Changing a minibinder against a GCN5-related N-acetyltransferase

The target, a GCN5-related N-acetyltransferase from Bacilli (possibly one domain of it): MLLEDEVIFKKISNITPQEKALVKAFSCGKDHIDSYLKNEALEEIKYGISKTFLMFIKQKKNPLFLLGFFSLTTDRVQIIKTSKLTNELKIWGNPIMPQSIPAIRIHYFAIHKDKQRKKLGSEMMFYTFQYIKNFILPHIGACLITLQSEKDVVKFYEEIGFCKTGQTRDKNISMAVLTNEFFIE

The starting binder, 66 residues long: MSYREVFRFAKVMLRMLMDENDNPDPELPAELEDRIADVVEEGERRGVSPRELFRFLLGWLRRRFR

This is the structural model for those sequences.
Amino acid sequence: MLLEDEVIFKKISNITPQEKALVKAFSCGKDHIDSYLKNEALEEIKYGISKTFLMFIKQKKNPLFLLGFFSLTTDRVQIIKTSKLTNELKIWGNPIMPQSIPAIRIHYFAIHKDKQRKKLGSEMMFYTFQYIKNFILPHIGACLITLQSEKDVVKFYEEIGFCKTGQTRDKNISMAVLTNEFFIE
Amino acid sequence: MSYREVFRFAKVMLRMLMDENDNPDPELPAELEDRIADVVEEGERRGVSPRELFRFLLGWLRRRFR
Repeated sequence: MLLEDEVIFKKISNITPQEKALVKAFSCGKDHIDSYLKNEALEEIKYGISKTFLMFIKQKKNPLFLLGFFSLTTDRVQIIKTSKLTNELKIWGNPIMPQSIPAIRIHYFAIHKDKQRKKLGSEMMFYTFQYIKNFILPHIGACLITLQSEKDVVKFYEEIGFCKTGQTRDKNISMAVLTNEFFIE
Repeated sequence: MSYREVFRFAKVMLRMLMDENDNPDPELPAELEDRIADVVEEGERRGVSPRELFRFLLGWLRRRFR
């Protein structure tokens, strides 16, 4: 929970010089994610590969602080017969379900190393889902939200509602949740 | 979800809606935040669940920005 702080949402492509400096100083504790935000995110926007969004904290007496970021892009998921996800798709009863399921990928999701608490992570993920629900899903077909989880954070995503898809890529565990699950919020 | 969380989440949703609509009015957030606060106070007083109240506020905000 972001206690008394005001949360400020911004697209990385539309930030002030002060906010750019906070991006340059950002660390979530993982070099490849830090490097992505600093060196790749704007290039990917330029070429239409992904979109990156920033969450700042502001209090009257404290400097502006970059809490974290998330990046979104498209995905496709192969149906895996033994996963929980396969069973939930069968509940839909759709006989024309494609083998390759369209999805929105949370390409990156990171919190500043000094603010990594379970409650703050859950709150940032809630805002990520609200963005997808309100600004992406009204305009594009996707029935899954996906991500690639490191082993030590799988339980965090499971508690949010993600299920393992049964695939692994580069030691990361593929996870997904149905977009219809947003009604529970 | 608590009523304090409803207020906080609604304010974040307001910021997202303004950013998506490229609305530069610097006074609009404070005006709408005051109205959100009034709605949350009244909803709490009437015993409206926080989940229902958030759903109402989100719908109201989305209609305000089309």

The site combines a helical stretch of the target, including E123, F126, Y127, Y131 and F135, with a strand bearing E6, V7, F9 and K11, and nearby loops. The binder meets it mainly through helix 1, with further contacts from helix 3. All structures and effects described here are computed predictions, not measurements.

Every change is to the binder. Each variant is made from and compared with the current lead, initially the starting design.

Q: Suppose I introduce R51->Y. What happens to binding?

A: Predicted binding decreases, so the starting design stays. In helix 3, R51 rests against target E185. With tyrosine, the binder cannot be placed reliably, leaving no contacts to explain the drop.

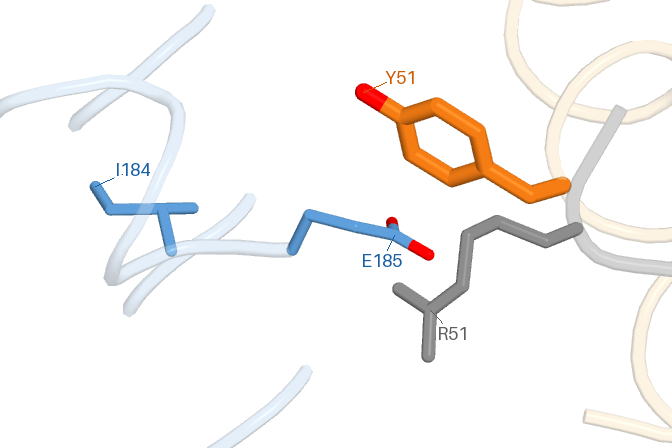
R51->Y near target I184 and E185, with the old side chain gray, the new one orange and target residues blue. Throughout, dashed lines are the polar contacts of just the one model drawn; the text follows the consensus of the predictions, so the two can differ.

Q: Is the F54->I variant a stronger binder?

A: No, it is predicted to bind about as well, and F54 stays. This helix 3 ring lies against target F126 and Q130, while isoleucine finds no lasting partner. Shifts elsewhere, including new contacts between binder D19 and target K11, may offset the loss.

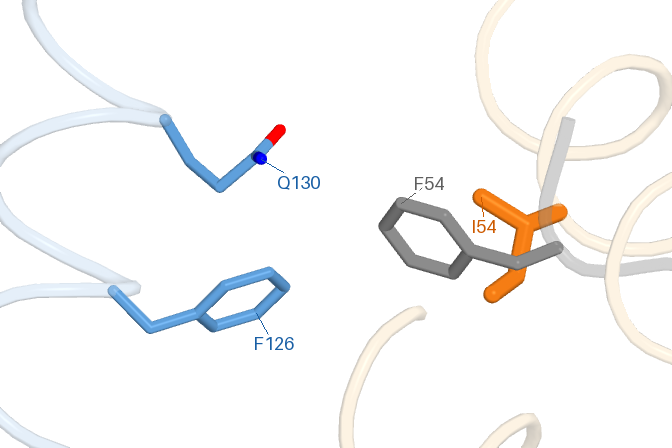
F54->I near target F126 and Q130.

Q: How would you describe the impact of L17->F on binding?

A: Positive, by prediction, and this becomes the current lead. Leucine in helix 1 touches target F135; phenylalanine also reaches target N134. A broad ring may suit the aromatic neighbour better.

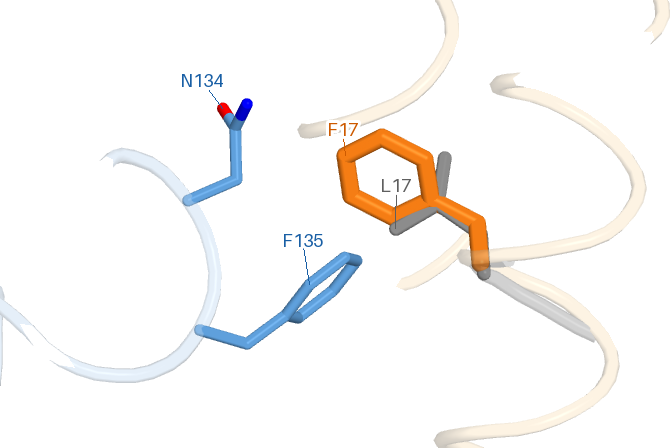
L17->F near target N134 and F135.

Q: Does the F17->M variant bind better or worse than the current lead?

A: Worse; predicted binding drops, and F17 stays. Methionine keeps the contact with target F135 but misses N134. Like leucine, it is nonpolar but lacks a ring, which supports an aromatic preference here.

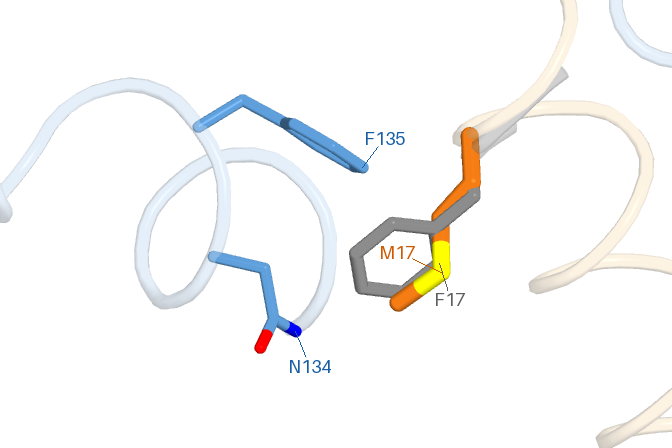
F17->M near target N134 and F135.

Q: If I introduce D19->E, what happens to binding?

A: Predicted binding increases greatly, making this the current lead. Aspartate in helix 1 only grazes target F9, K11 and N14. Glutamate settles against target F9, K10 and K11, and hydrogen bonds to the K11 backbone and to N14. Its extra carbon apparently supplies the reach. The gain comes despite binder R8 losing a hydrogen bond to the target L2 backbone and binder F17 leaving target N134.

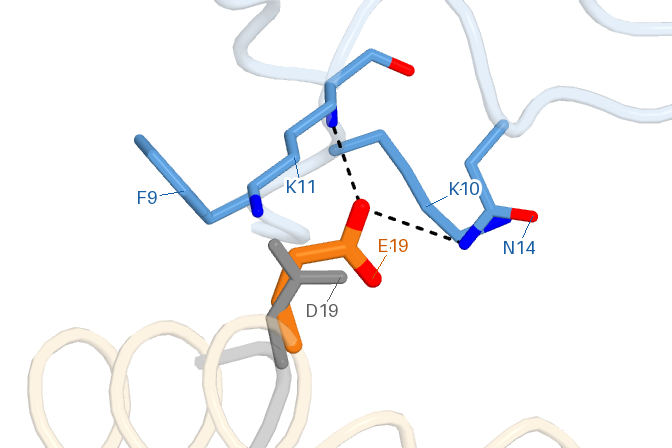
D19->E near target F9, K10, K11 and N14.

Q: Is the E19->L variant a stronger binder?

A: No, it is predicted to be weaker, so E19 stays. Leucine still touches target F9 and K11 but loses K10 and both hydrogen bonds. Nonpolar contact alone seems a poor substitute.

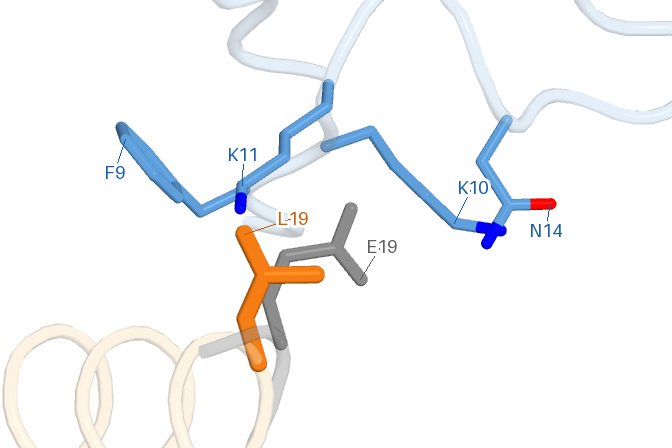
E19->L near target F9, K10, K11 and N14.

Q: What is the impact of E19->Y on binding?

A: Negative, as modelled, and the current lead stands. Tyrosine retains contact with target F9, K10 and K11, including the backbone hydrogen bond, but loses the bond to N14. That bond, or a negative charge near two lysines, may matter more than the contacts gained elsewhere with target I8 and N134.

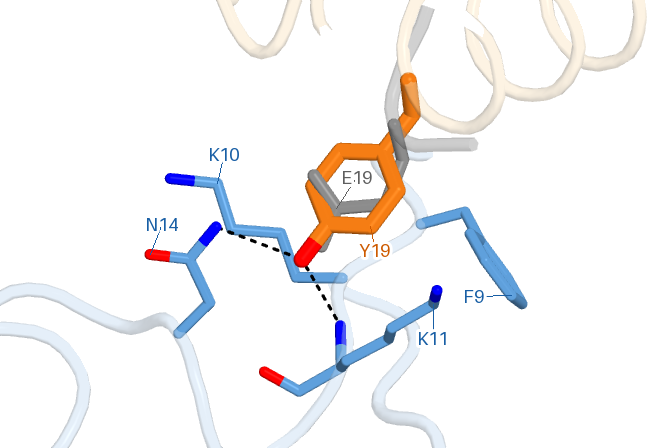
E19->Y near target F9, K10, K11 and N14.

Q: Would M13->F bind better or worse than the current lead?

A: Worse; computed binding drops, and M13 stays. This helix 1 methionine lies against target Q130, whereas phenylalanine meets N134 instead. The rigid ring may fit less well than a flexible chain, although binder R8 regains its hydrogen bond to target L2.

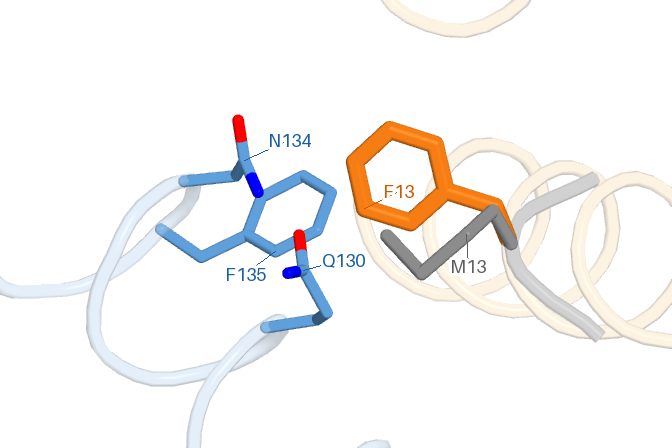
M13->F near target Q130, N134 and F135.

Q: What happens to binding with R8->N?

A: It is predicted to decrease, so R8 stays. Arginine in helix 1 leans on target E123 and forms a salt bridge with it. Asparagine instead touches target L3 and hydrogen bonds to its backbone. The short polar side chain apparently replaces too little of what arginine offers.

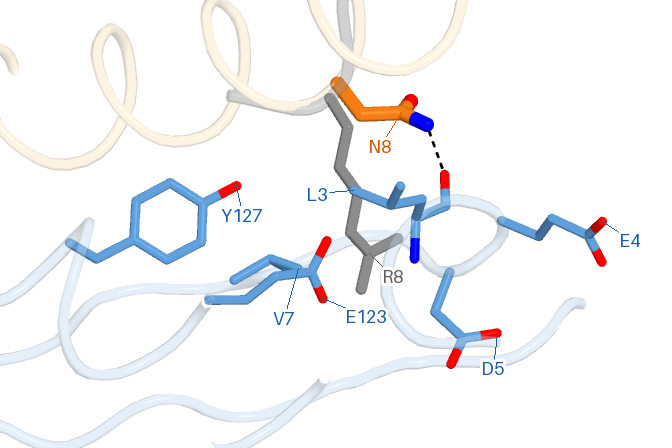
R8->N near target L3, D5, E123 and Y127.

Q: Is the M16->F variant a stronger binder?

A: No, it is modelled as weaker, and M16 stays. From helix 1, methionine nestles among target F9, Y127, Y131 and F135. Phenylalanine keeps these partners and adds target Q130, so the contacts alone do not explain the drop. This aromatic pocket may need a side chain that can bend.

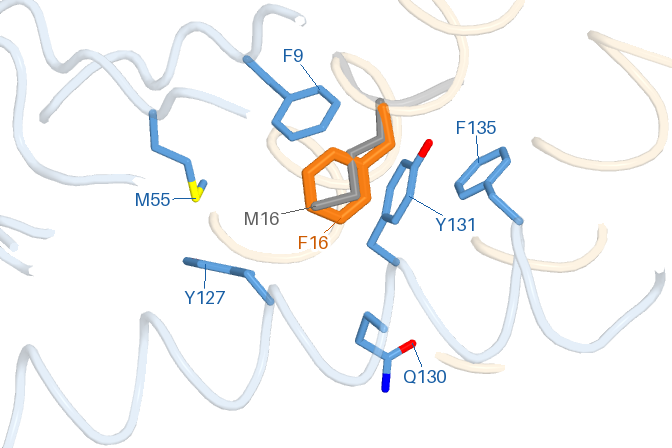
M16->F among target F9, Y127, Q130, Y131 and F135.

Q: How would you describe the impact of R15->L?

A: Negligible, by prediction, and R15 stays. This helix 1 position trades a salt bridge with target E6 for nonpolar contact with target I8. Binder R8 also gains target V7, while binder E19 loses its bond to the target K11 backbone. The gains and losses may cancel.

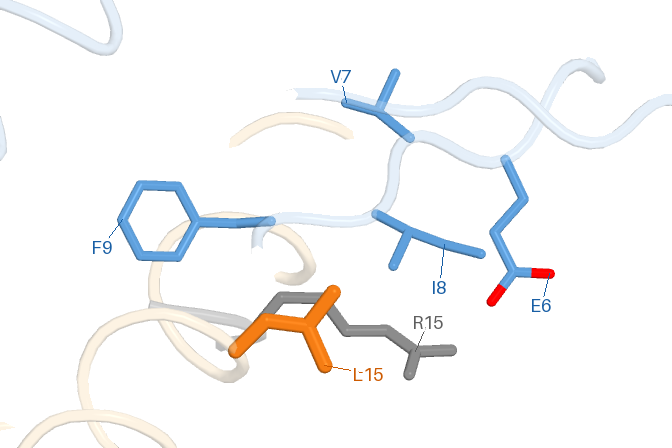
R15->L near target E6, V7, I8 and F9.

Q: Does R8->I bind better or worse than the current lead?

A: Neither; predicted binding is about the same, and the change is not kept. Isoleucine gives up the salt bridge to target E123 and rests on L3. Since asparagine also loses that bridge but fares worse, nonpolar surface may compensate here, as may a new salt bridge from binder R4 to target E4.

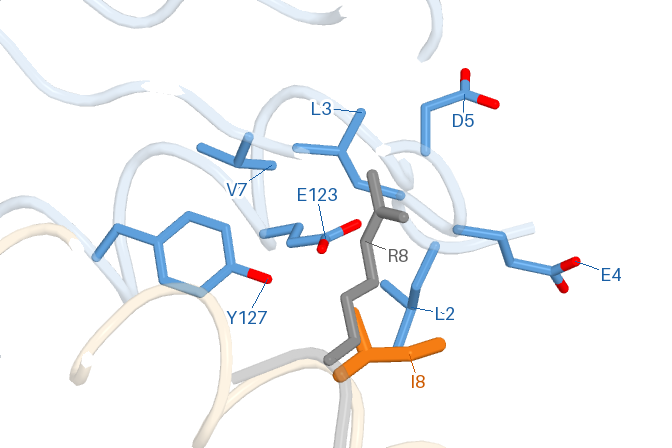
R8->I near target L2, L3, E4 and E123.

Q: Suppose I introduce R8->K. What happens to binding?

A: Predicted binding stays put, and so does the current lead. Lysine preserves the salt bridge with target E123 and lies along L2 and L3. Arginine, lysine and isoleucine all offer more hydrocarbon than asparagine, which may be what this position needs.

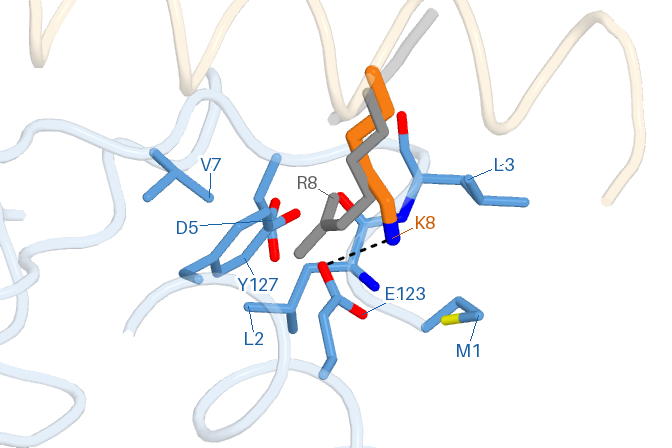
R8->K near target L2, L3 and E123.

Q: With F17 and E19 now in the binder, does R51->Y make it stronger?

A: No, it is expected to bind about as well, and R51 stays. Arginine now only brushes target I184 and E185. Tyrosine sits against I184, as do binder F54 and R55, with no evident benefit. The same change hurt the starting design, so its effect seems to depend on the rest of the binder.

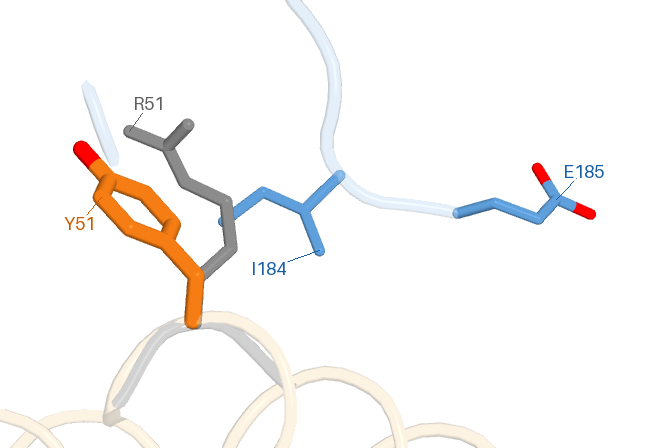
R51->Y near target I184 and E185.

Q: What impact does E19->R have on binding?

A: Strongly negative, as computed, so E19 stays. Arginine touches target K10 and hydrogen bonds to the target F9 backbone, but loses the bonds to K11 and N14. Placing a positive charge beside two target lysines probably compounds the loss.

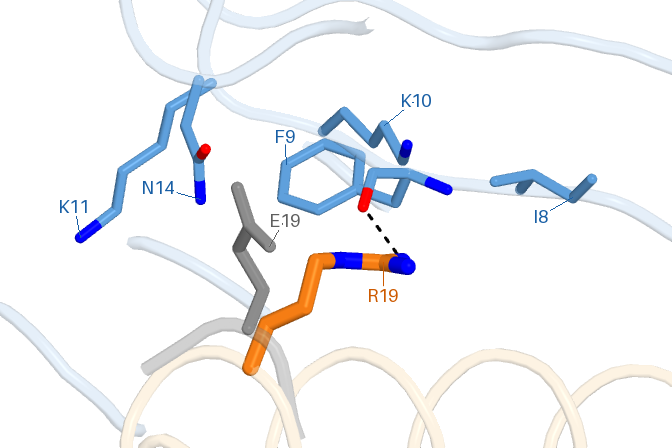
E19->R near target F9, K10, K11 and N14.

Q: Does the F17->Y variant bind better or worse than the current lead?

A: Neither; the prediction is about the same, and F17 stays. Both rings rest on target F135, and the added hydroxyl finds no hydrogen bond to the target. This fits the idea that the ring is what counts.

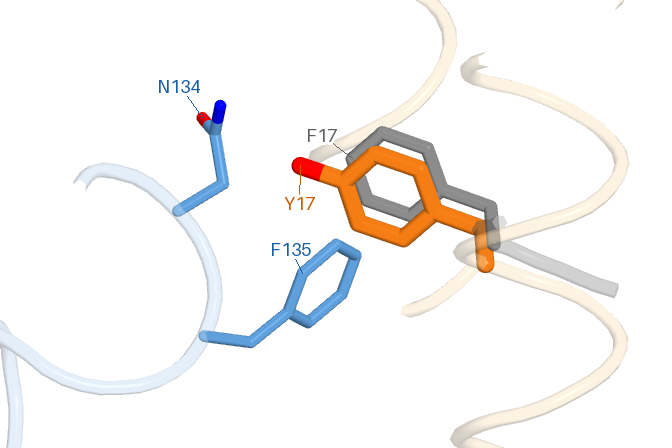
F17->Y near target N134 and F135.

Q: If I introduce F9->R in the binder, what happens to binding?

A: Predicted binding increases, and this becomes the current lead. The helix 1 phenylalanine lies against target E123, F126 and Y127. Arginine keeps contact with both rings and forms a salt bridge with E123, while binder R8 gains contact with target L2. A long chain with a charged tip seems well matched to this partly aromatic, partly acidic patch.

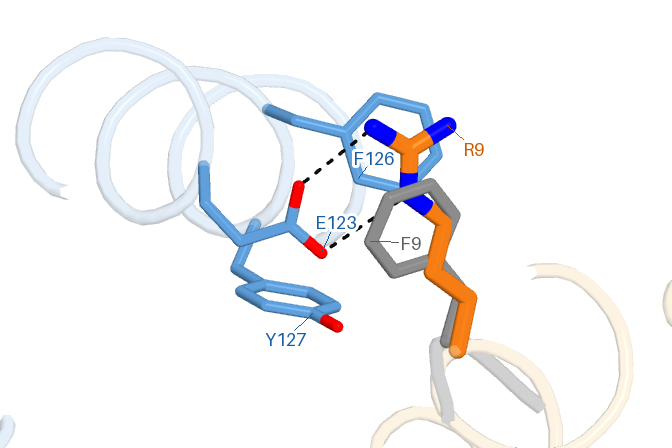
Binder F9->R near target E123, F126 and Y127.

The best design overall carries F9->R, L17->F and D19->E. It is predicted to bind far better than the start, with a confidently modelled interface.

Its sequence: MSYREVFRRAKVMLRMFMEENDNPDPELPAELEDRIADVVEEGERRGVSPRELFRFLLGWLRRRFR

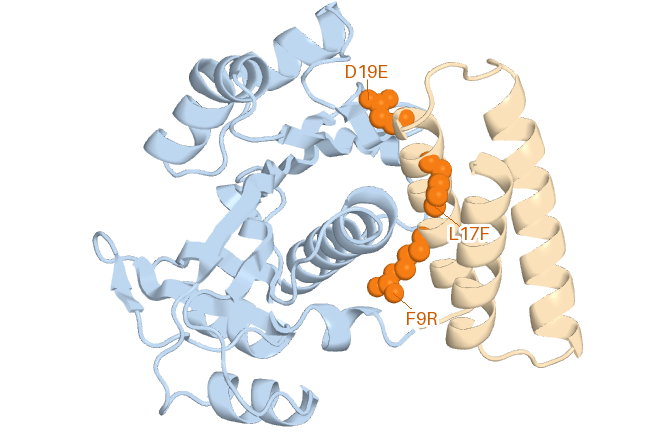
The final complex, with the target pale blue, the binder pale orange and side chains that differ from the start as orange spheres.

The predictions favor an interface carried by binder helix 1. The clearest preference is for glutamate at position 19, which reaches the target K11 backbone and N14. They also favor arginine at 9 beside target E123, phenylalanine or tyrosine at 17 against target F135, and methionine at 13 and 16, facing target Q130 and the aromatic pocket respectively. Binder V12, on target V7 and Y127, and binder E20, paired with target K11 and Y131, complete this face but are untested.

There is more freedom at binder position 8, which accepts arginine, lysine or isoleucine, and at 15 and 54, which tolerate leucine and isoleucine respectively. Tyrosine at 51 is neutral at best. The predictions argue against asparagine at 8, phenylalanine at 13 or 16, leucine or methionine at 17, and a shorter, uncharged or positive side chain at 19.